The target is an Fe-S metabolism associated domain-containing protein from Desulfobaculum bizertense. Its binding site is a stretch of helical surface with adjoining loops, where exposed hydrophobic side chains lie among charged and polar ones.

Target sequence: MSIEQRQEQILKTLNAFPNASDRYEYIIERGITQPQMDESERAKALRVPECKTGIWMNMSHDGKTLSLRLDSDSIIMRGILSLIQSVFHGADCTELENAAFTLHEAMDIGDFMNSDRAQGLSQLMQRIRHAASS

Starting 70-residue minibinder: MDDFLDLFFPADDPLIYEFYDVAKETGLLREKFREIIREIERLGDEEELEALKARKREEFRRFIREARRE

In silico complex, binder last:
Amino acid sequence: MSIEQRQEQILKTLNAFPNASDRYEYIIERGITQPQMDESERAKALRVPECKTGIWMNMSHDGKTLSLRLDSDSIIMRGILSLIQSVFHGADCTELENAAFTLHEAMDIGDFMNSDRAQGLSQLMQRIRHAASS
Amino acid sequence: MDDFLDLFFPADDPLIYEFYDVAKETGLLREKFREIIREIERLGDEEELEALKARKREEFRRFIREARRE
């Protein structure tokens, strides 16, 4: 399944909720159940600097397959990052530069997605897009 | 307003995870989350948020304690 198809499936899931409360419940549950980075893991991770909410990223590749691990100090952001991780972890590196990256812009999470958090996610997605072209 | 939901669910608070486990096990998770989200949506300022957090944390502890005694 392509990166674009994975994003479309997640958006369908989010848009199928009948109200914002059910969407928040889904995202919060994902954040609660997503394994957290321990202190050693966070110390090795890139802290994405464009957001006051903590976003940590461990990303690598072997020239073929992307390895991606995301974490946050916010349960709701961790839930959002778990969705992003599910799209890109294990993805074919050849898809990254040219694929449409739509999930972070198309998610409707109400007022939680303020300009600071949107900027942080945009910068995170740019780093993912260019992971194999460094 | 948008920060109230995030501030209510801090990622380093063991009580939130224990509450989730018990609410999931007892089949009350959806009801409990809907109640919390509705209450947060009514908040006007941070003073009201702190009062809500204190009350709900006591409710969570009571809920957990009662579920474990049975």
């Amino acid at each position: 399944m392509s990166i674009e198809q994975r994003q479309e499936q997640i958006l369908k899931t989010l848009n199928a909720f009948p109200n914002a409360s059910d969407r928040y419940e889904y995202i919060i549950e994902r954040g609660i159940t997503q394994p957290q980075m321990d202190e050693s893991e966070r110390a090795k991770a890139l802290r994405v600097p464009e957001c006051k909410t903590g976003i940590w990223m461990n990303m690598s590749h072997d020239g073929k397959t992307l390895s991606l691990r995301l974490d946050s100090d916010s349960i709701i952001m961790r839930g959002i990052l778990s969705l992003i991780q599910s799209v890109f972890h294990g993805a074919d590196c050849t898809e990254l530069e040219n694929a449409a990256f739509t999930l972070h812009e198309a998610m409707d999470i109400g007022d939680f997605m303020n300009s600071d958090r949107a900027q942080g996610l945009s910068q995170l997605m740019q780093r993912i897009r260019h992971a194999a072209s460094s | 307003m948008d920060d109230f939901l995030d501030l209510f669910f801090p990622a380093d608070d063991p009580l939130i995870y224990e509450f989730y486990d018990v609410a999931k096990e007892t089949g009350l998770l959806r009801e409990k989350f809907r109640e919390i989200i509705r209450e947060i949506e009514r908040l006007g300022d941070e003073e009201e948020l702190e009062a809500l957090k204190a009350r709900k944390r006591e409710e969570f502890r009571r809920f957990i304690r009662e579920a474990r005694r049975e």

All structures and binding outcomes here were computed, and none was measured. Each variant was compared with the parent, meaning the best design up to that point.

The first variant, I37P, was predicted to diminish binding sharply. I37, in the binder's third helix, had rested against target S21, and with proline the complex could not be modelled reliably. Proline lacks a backbone NH, so it probably disrupted the helix.

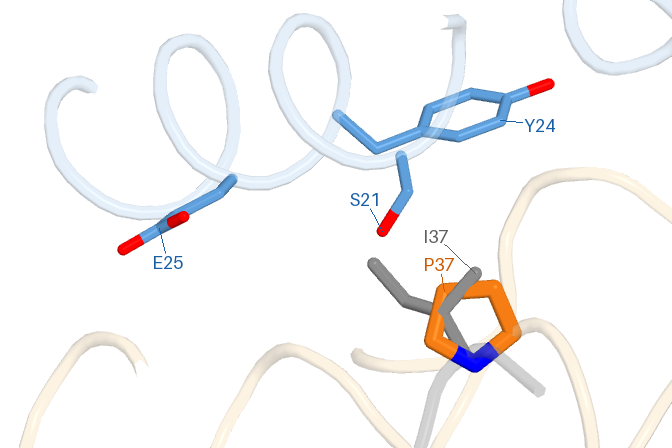
I37P overlaid on the parent's pose near target S21, Y24 and E25, with the old side chain gray, the new one orange and target residues blue. Here and below, any dashes link polar atoms that lie close in one sampled model; the discussion ignores those that don't recur across predictions.

With E41L, predicted affinity rose. The glutamate, also in helix 3, had made no consistent contact, whereas leucine lay against target Y24. Binder F33 also reached target I32 and binder I37 reached I28, although binder R30 stopped nestling against E25. An aromatic ring is a good partner for leucine, which likely extended the hydrophobic interface. This variant became the parent.

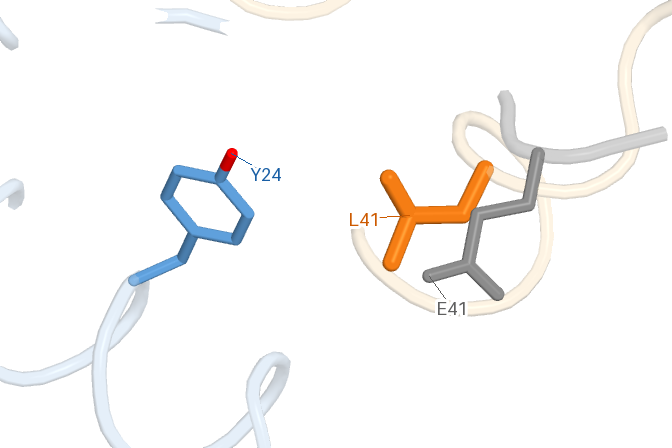
E41L beside target Y24.

L5V made predicted affinity fall steeply. In helix 1, leucine had leaned on target Y24, while valine touched I76 and F112 instead, and binder D2 picked up target N114. Valine is shorter and less comfortable in a helix, and either could have contributed.

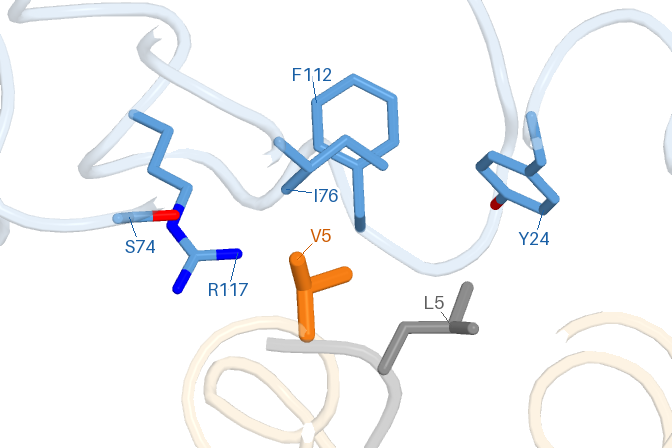
L5V with target Y24, S74, I76, F112 and R117.

Pairing D6Q with Y17A was predicted to diminish binding greatly. Binder D6 had hydrogen-bonded to target S74, touched F112 and formed a salt bridge with R117. Binder Y17, in helix 2, had covered I32 and hydrogen-bonded to Q36 and R78. No dependable binding mode remained. Losing either the charge or the phenol ring might explain that.

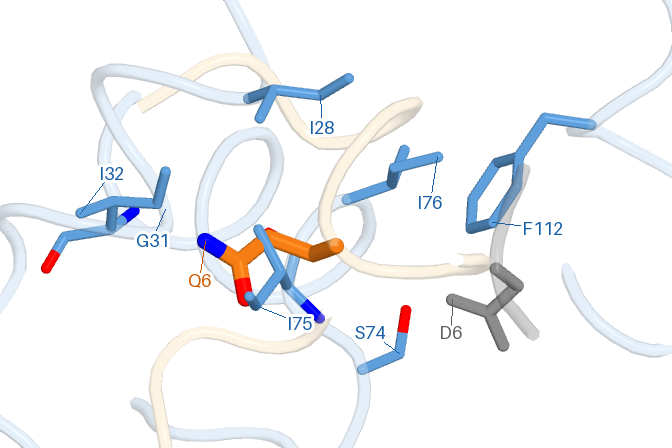
D6Q overlaid on the parent's pose, with target residues including S74, I76 and F112.

Predicted affinity also fell a long way with F9L plus A11Q. These positions lie in the loop after helix 1, where F9 had sat against target I28 and I75, and A11 against D73 and S74. The variant's placement was uncertain. A lost ring, added bulk at position 11, or both could have spoiled the fit.

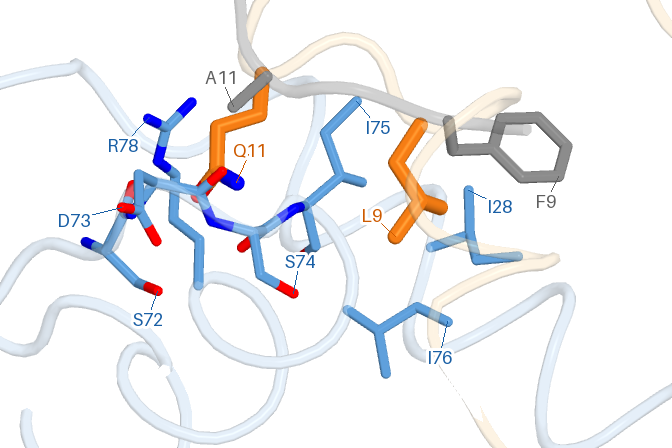
F9L and A11Q overlaid on the parent's pose, near target I28, D73, S74 and I75.

F33K brought a large fall in predicted affinity. The phenylalanine in helix 3 had spanned target E25, I28 and I32, and the lysine version found no convincing position. Despite the nearby glutamate, a charge was probably a poor replacement for a ring covering isoleucines.

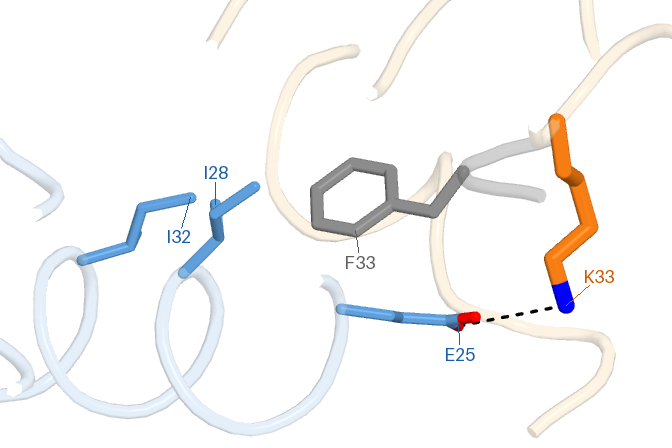
F33K with target E25, I28 and I32.

P10D was predicted to boost binding. Proline and aspartate alike only grazed target I75 from the binder's loop, so the contacts did not explain the gain. The substitution was carried forward alongside E41L.

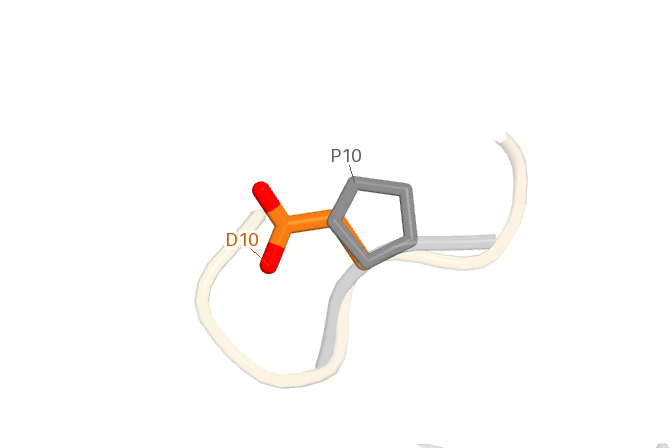
P10D, with no target residue close enough to be drawn.

For M1Y with A11K, predicted affinity fell sharply. M1 had only brushed target D111, but A11 had fitted against D73, S74 and I75, with its backbone hydrogen-bonded to Q36. The variant could not be placed with confidence. Crowding by lysine seemed plausible, though the tyrosine's part could not be separated.

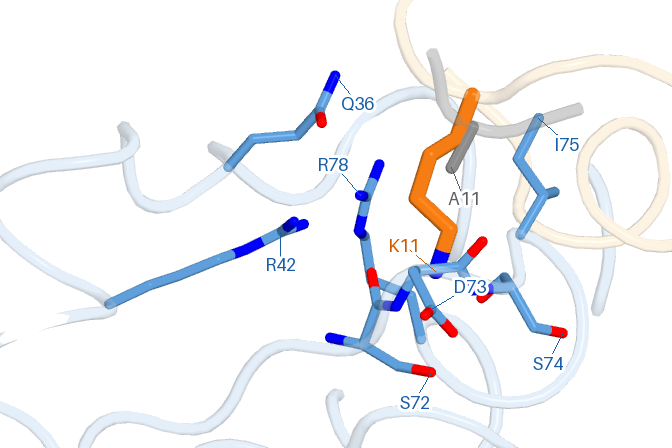
A11K overlaid on the parent's pose, with target residues including Q36, D73, S74 and I75.

Combining Y20M and K24Y in helix 2 was predicted to diminish binding severely. Binder Y20 had lain across target E29, I32 and T33 and hydrogen-bonded to E29, which also formed a salt bridge with binder K24. The modelled complex became unreliable, perhaps because methionine lacks the hydroxyl and tyrosine lacks the charge that had suited this glutamate.

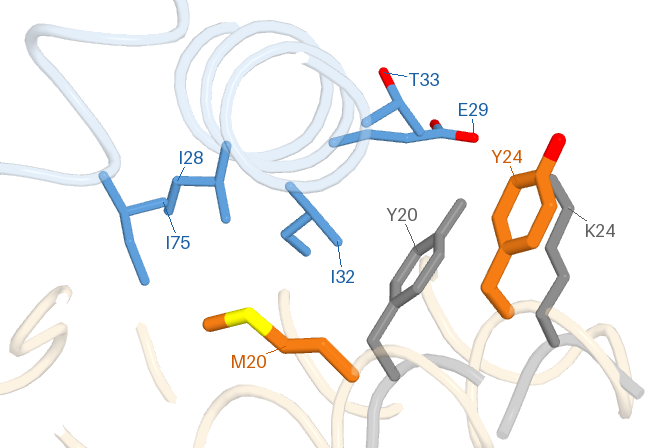
Y20M and K24Y with target residues including E29, I32 and T33.

On its own, A11L caused predicted affinity to fall heavily. Leucine kept alanine's contacts with target S74 and I75 and reached R78, but lost D73 and the backbone hydrogen bond to Q36. A small side chain apparently let the loop sit close, which would also fit the earlier variants carrying glutamine or lysine here.

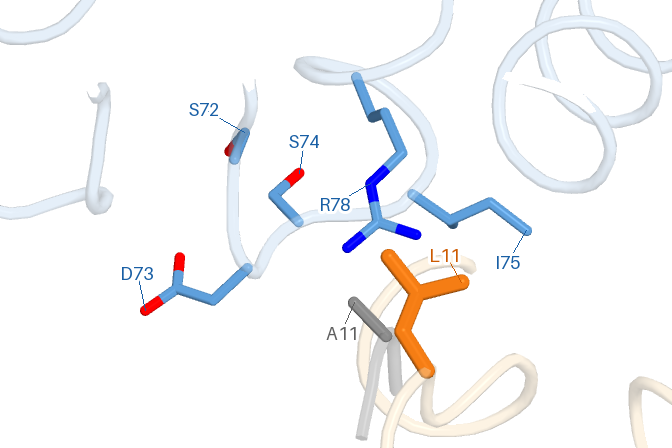
A11L with target S72, D73, S74, I75 and R78.

M1N together with D3E was predicted to boost binding. Position 1 went from skimming target D111 to having no regular partner. Position 3, in helix 1, went from a glancing contact with N114 to a salt bridge with R117. Binder D2 now lay against target Y24 and hydrogen-bonded to it and to the D111 backbone, while binder L5 lost I76. Glutamate's longer reach may have helped, but neither substitution was tested alone. Both joined the parent.

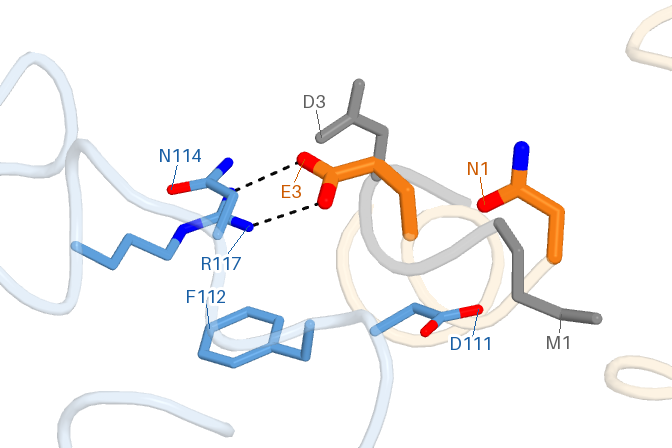
M1N and D3E with target D111, F112, N114 and R117.

With L41H, predicted affinity fell markedly. Leucine had touched target S21 and Y24, and histidine kept only Y24. Elsewhere, binder L5, F9 and A11 gained contacts with target I76, I75 and D73, respectively, but binder I16 left I32 and the salt bridge from binder K24 to E29 disappeared. Like the original glutamate, histidine was probably too polar for this spot.

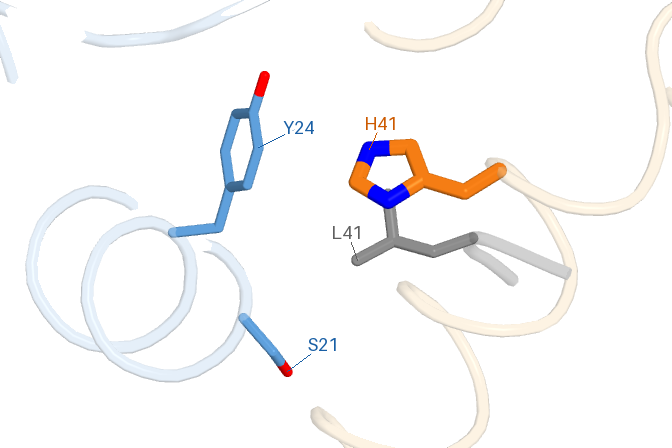
L41H with target S21 and Y24.

D12R plus F33L was predicted to diminish binding. Neither residue at loop position 12 engaged the target consistently. At position 33, leucine retained target E25 but lost phenylalanine's contacts with I28 and I32. Binder A11 traded I75 for D73 and a backbone hydrogen bond to Q36, binder I16 gained I75, and binder Y17 lost its hydrogen bond to R78. Reduced coverage of I28 and I32 was a possible cause, though the arginine may have contributed.

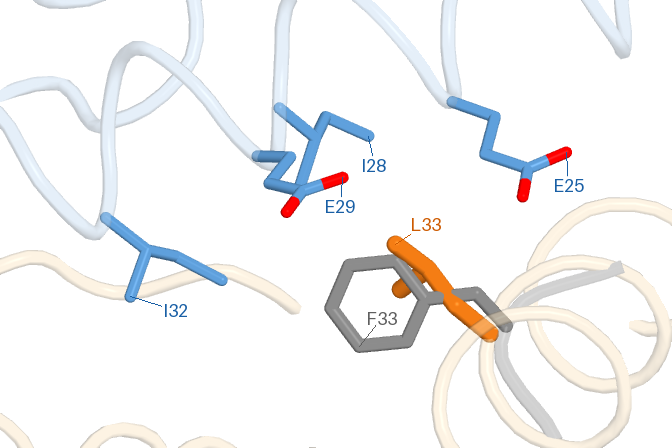
F33L with target E25, I28, E29 and I32.

Predicted affinity fell steeply with L5F. The ring kept leucine's contact with target Y24 and added I76 and F112. However, binder D2 lost its hold on Y24 and the D111 backbone, hydrogen-bonding to N114 instead. Taken with the valine result, this suggested that leucine's size and shape mattered more than extra hydrophobic contact.

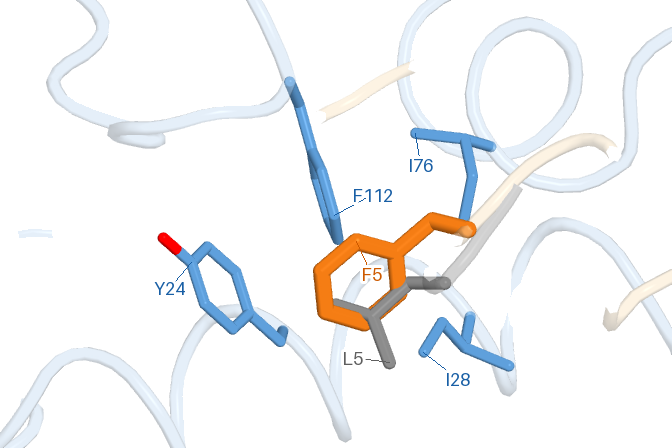
L5F with target Y24, I28, I76 and F112.

Y20S was predicted to diminish binding drastically. Tyrosine had covered target E29, I32 and T33 while hydrogen-bonding to E29, and the serine variant had no trustworthy placement. Serine has a hydroxyl but little reach or surface, so the whole phenol side chain seemed important, consistent with the earlier methionine variant.

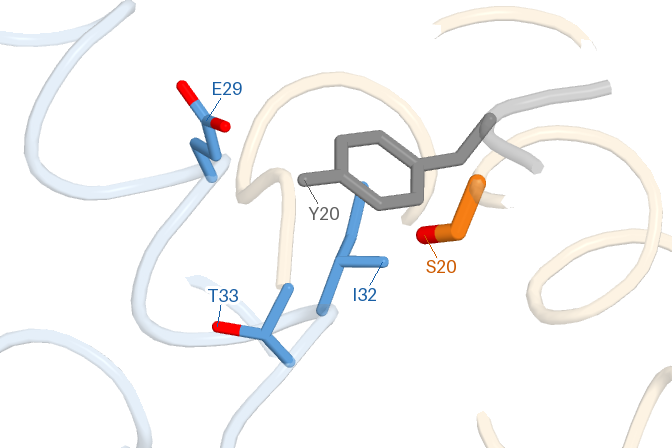
Y20S overlaid on the parent's pose, near target E29, I32 and T33.

For D12R with R30K, predicted affinity fell. Position 12, previously unengaged, just grazed target D73. In helix 3, lysine touched target E25 but lacked arginine's salt bridge. Binder A11 again swapped I75 for D73, and binder Y17 again lost its hydrogen bond to R78. Those recurring shifts hinted that D12R disturbed the loop, but it was never isolated.

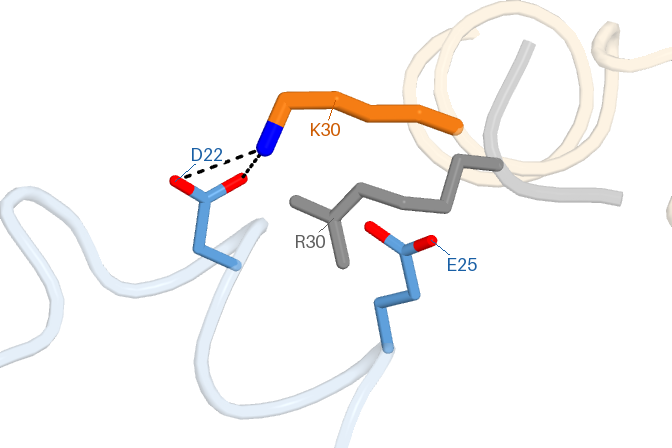
R30K with target D22 and E25.

The best design overall carried M1N, D3E, P10D and E41L. It was predicted to bind far better than the start, with a confidently modelled interface.

Final sequence: NDEFLDLFFDADDPLIYEFYDVAKETGLLREKFREIIREILRLGDEEELEALKARKREEFRRFIREARRE

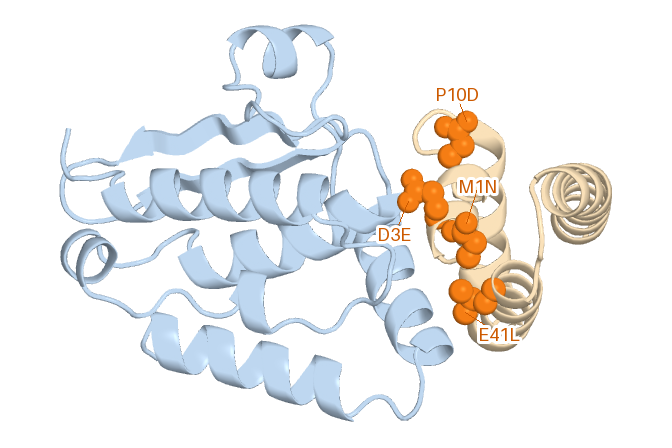
The whole final complex, with the target pale blue, the binder pale orange and side chains that differ from the start as orange spheres.

Against this target, the predictions favor a closely fitted hydrophobic center: binder L5 and L41 on target Y24, with binder F9, I16, F33 and I37 covering target I28, I32 and I75. Binder Y17 and Y20 supply both surface and hydrogen bonds, the first to target Q36 and R78 and the second to E29. Around these, the favored design has acidic residues at binder positions 3 and 6 facing target R117, and basic K24 and R30 facing target E29 and E25. Binder D2 hydrogen-bonds to target Y24 and the D111 backbone, despite sitting near D111's like charge. Aspartate is preferred to proline at binder position 10, for unclear reasons.

In the binder, the predictions argue against anything bulky at position 11, valine or phenylalanine at 5, a small residue at 20, proline at 37, and charged or polar side chains at 33 and 41.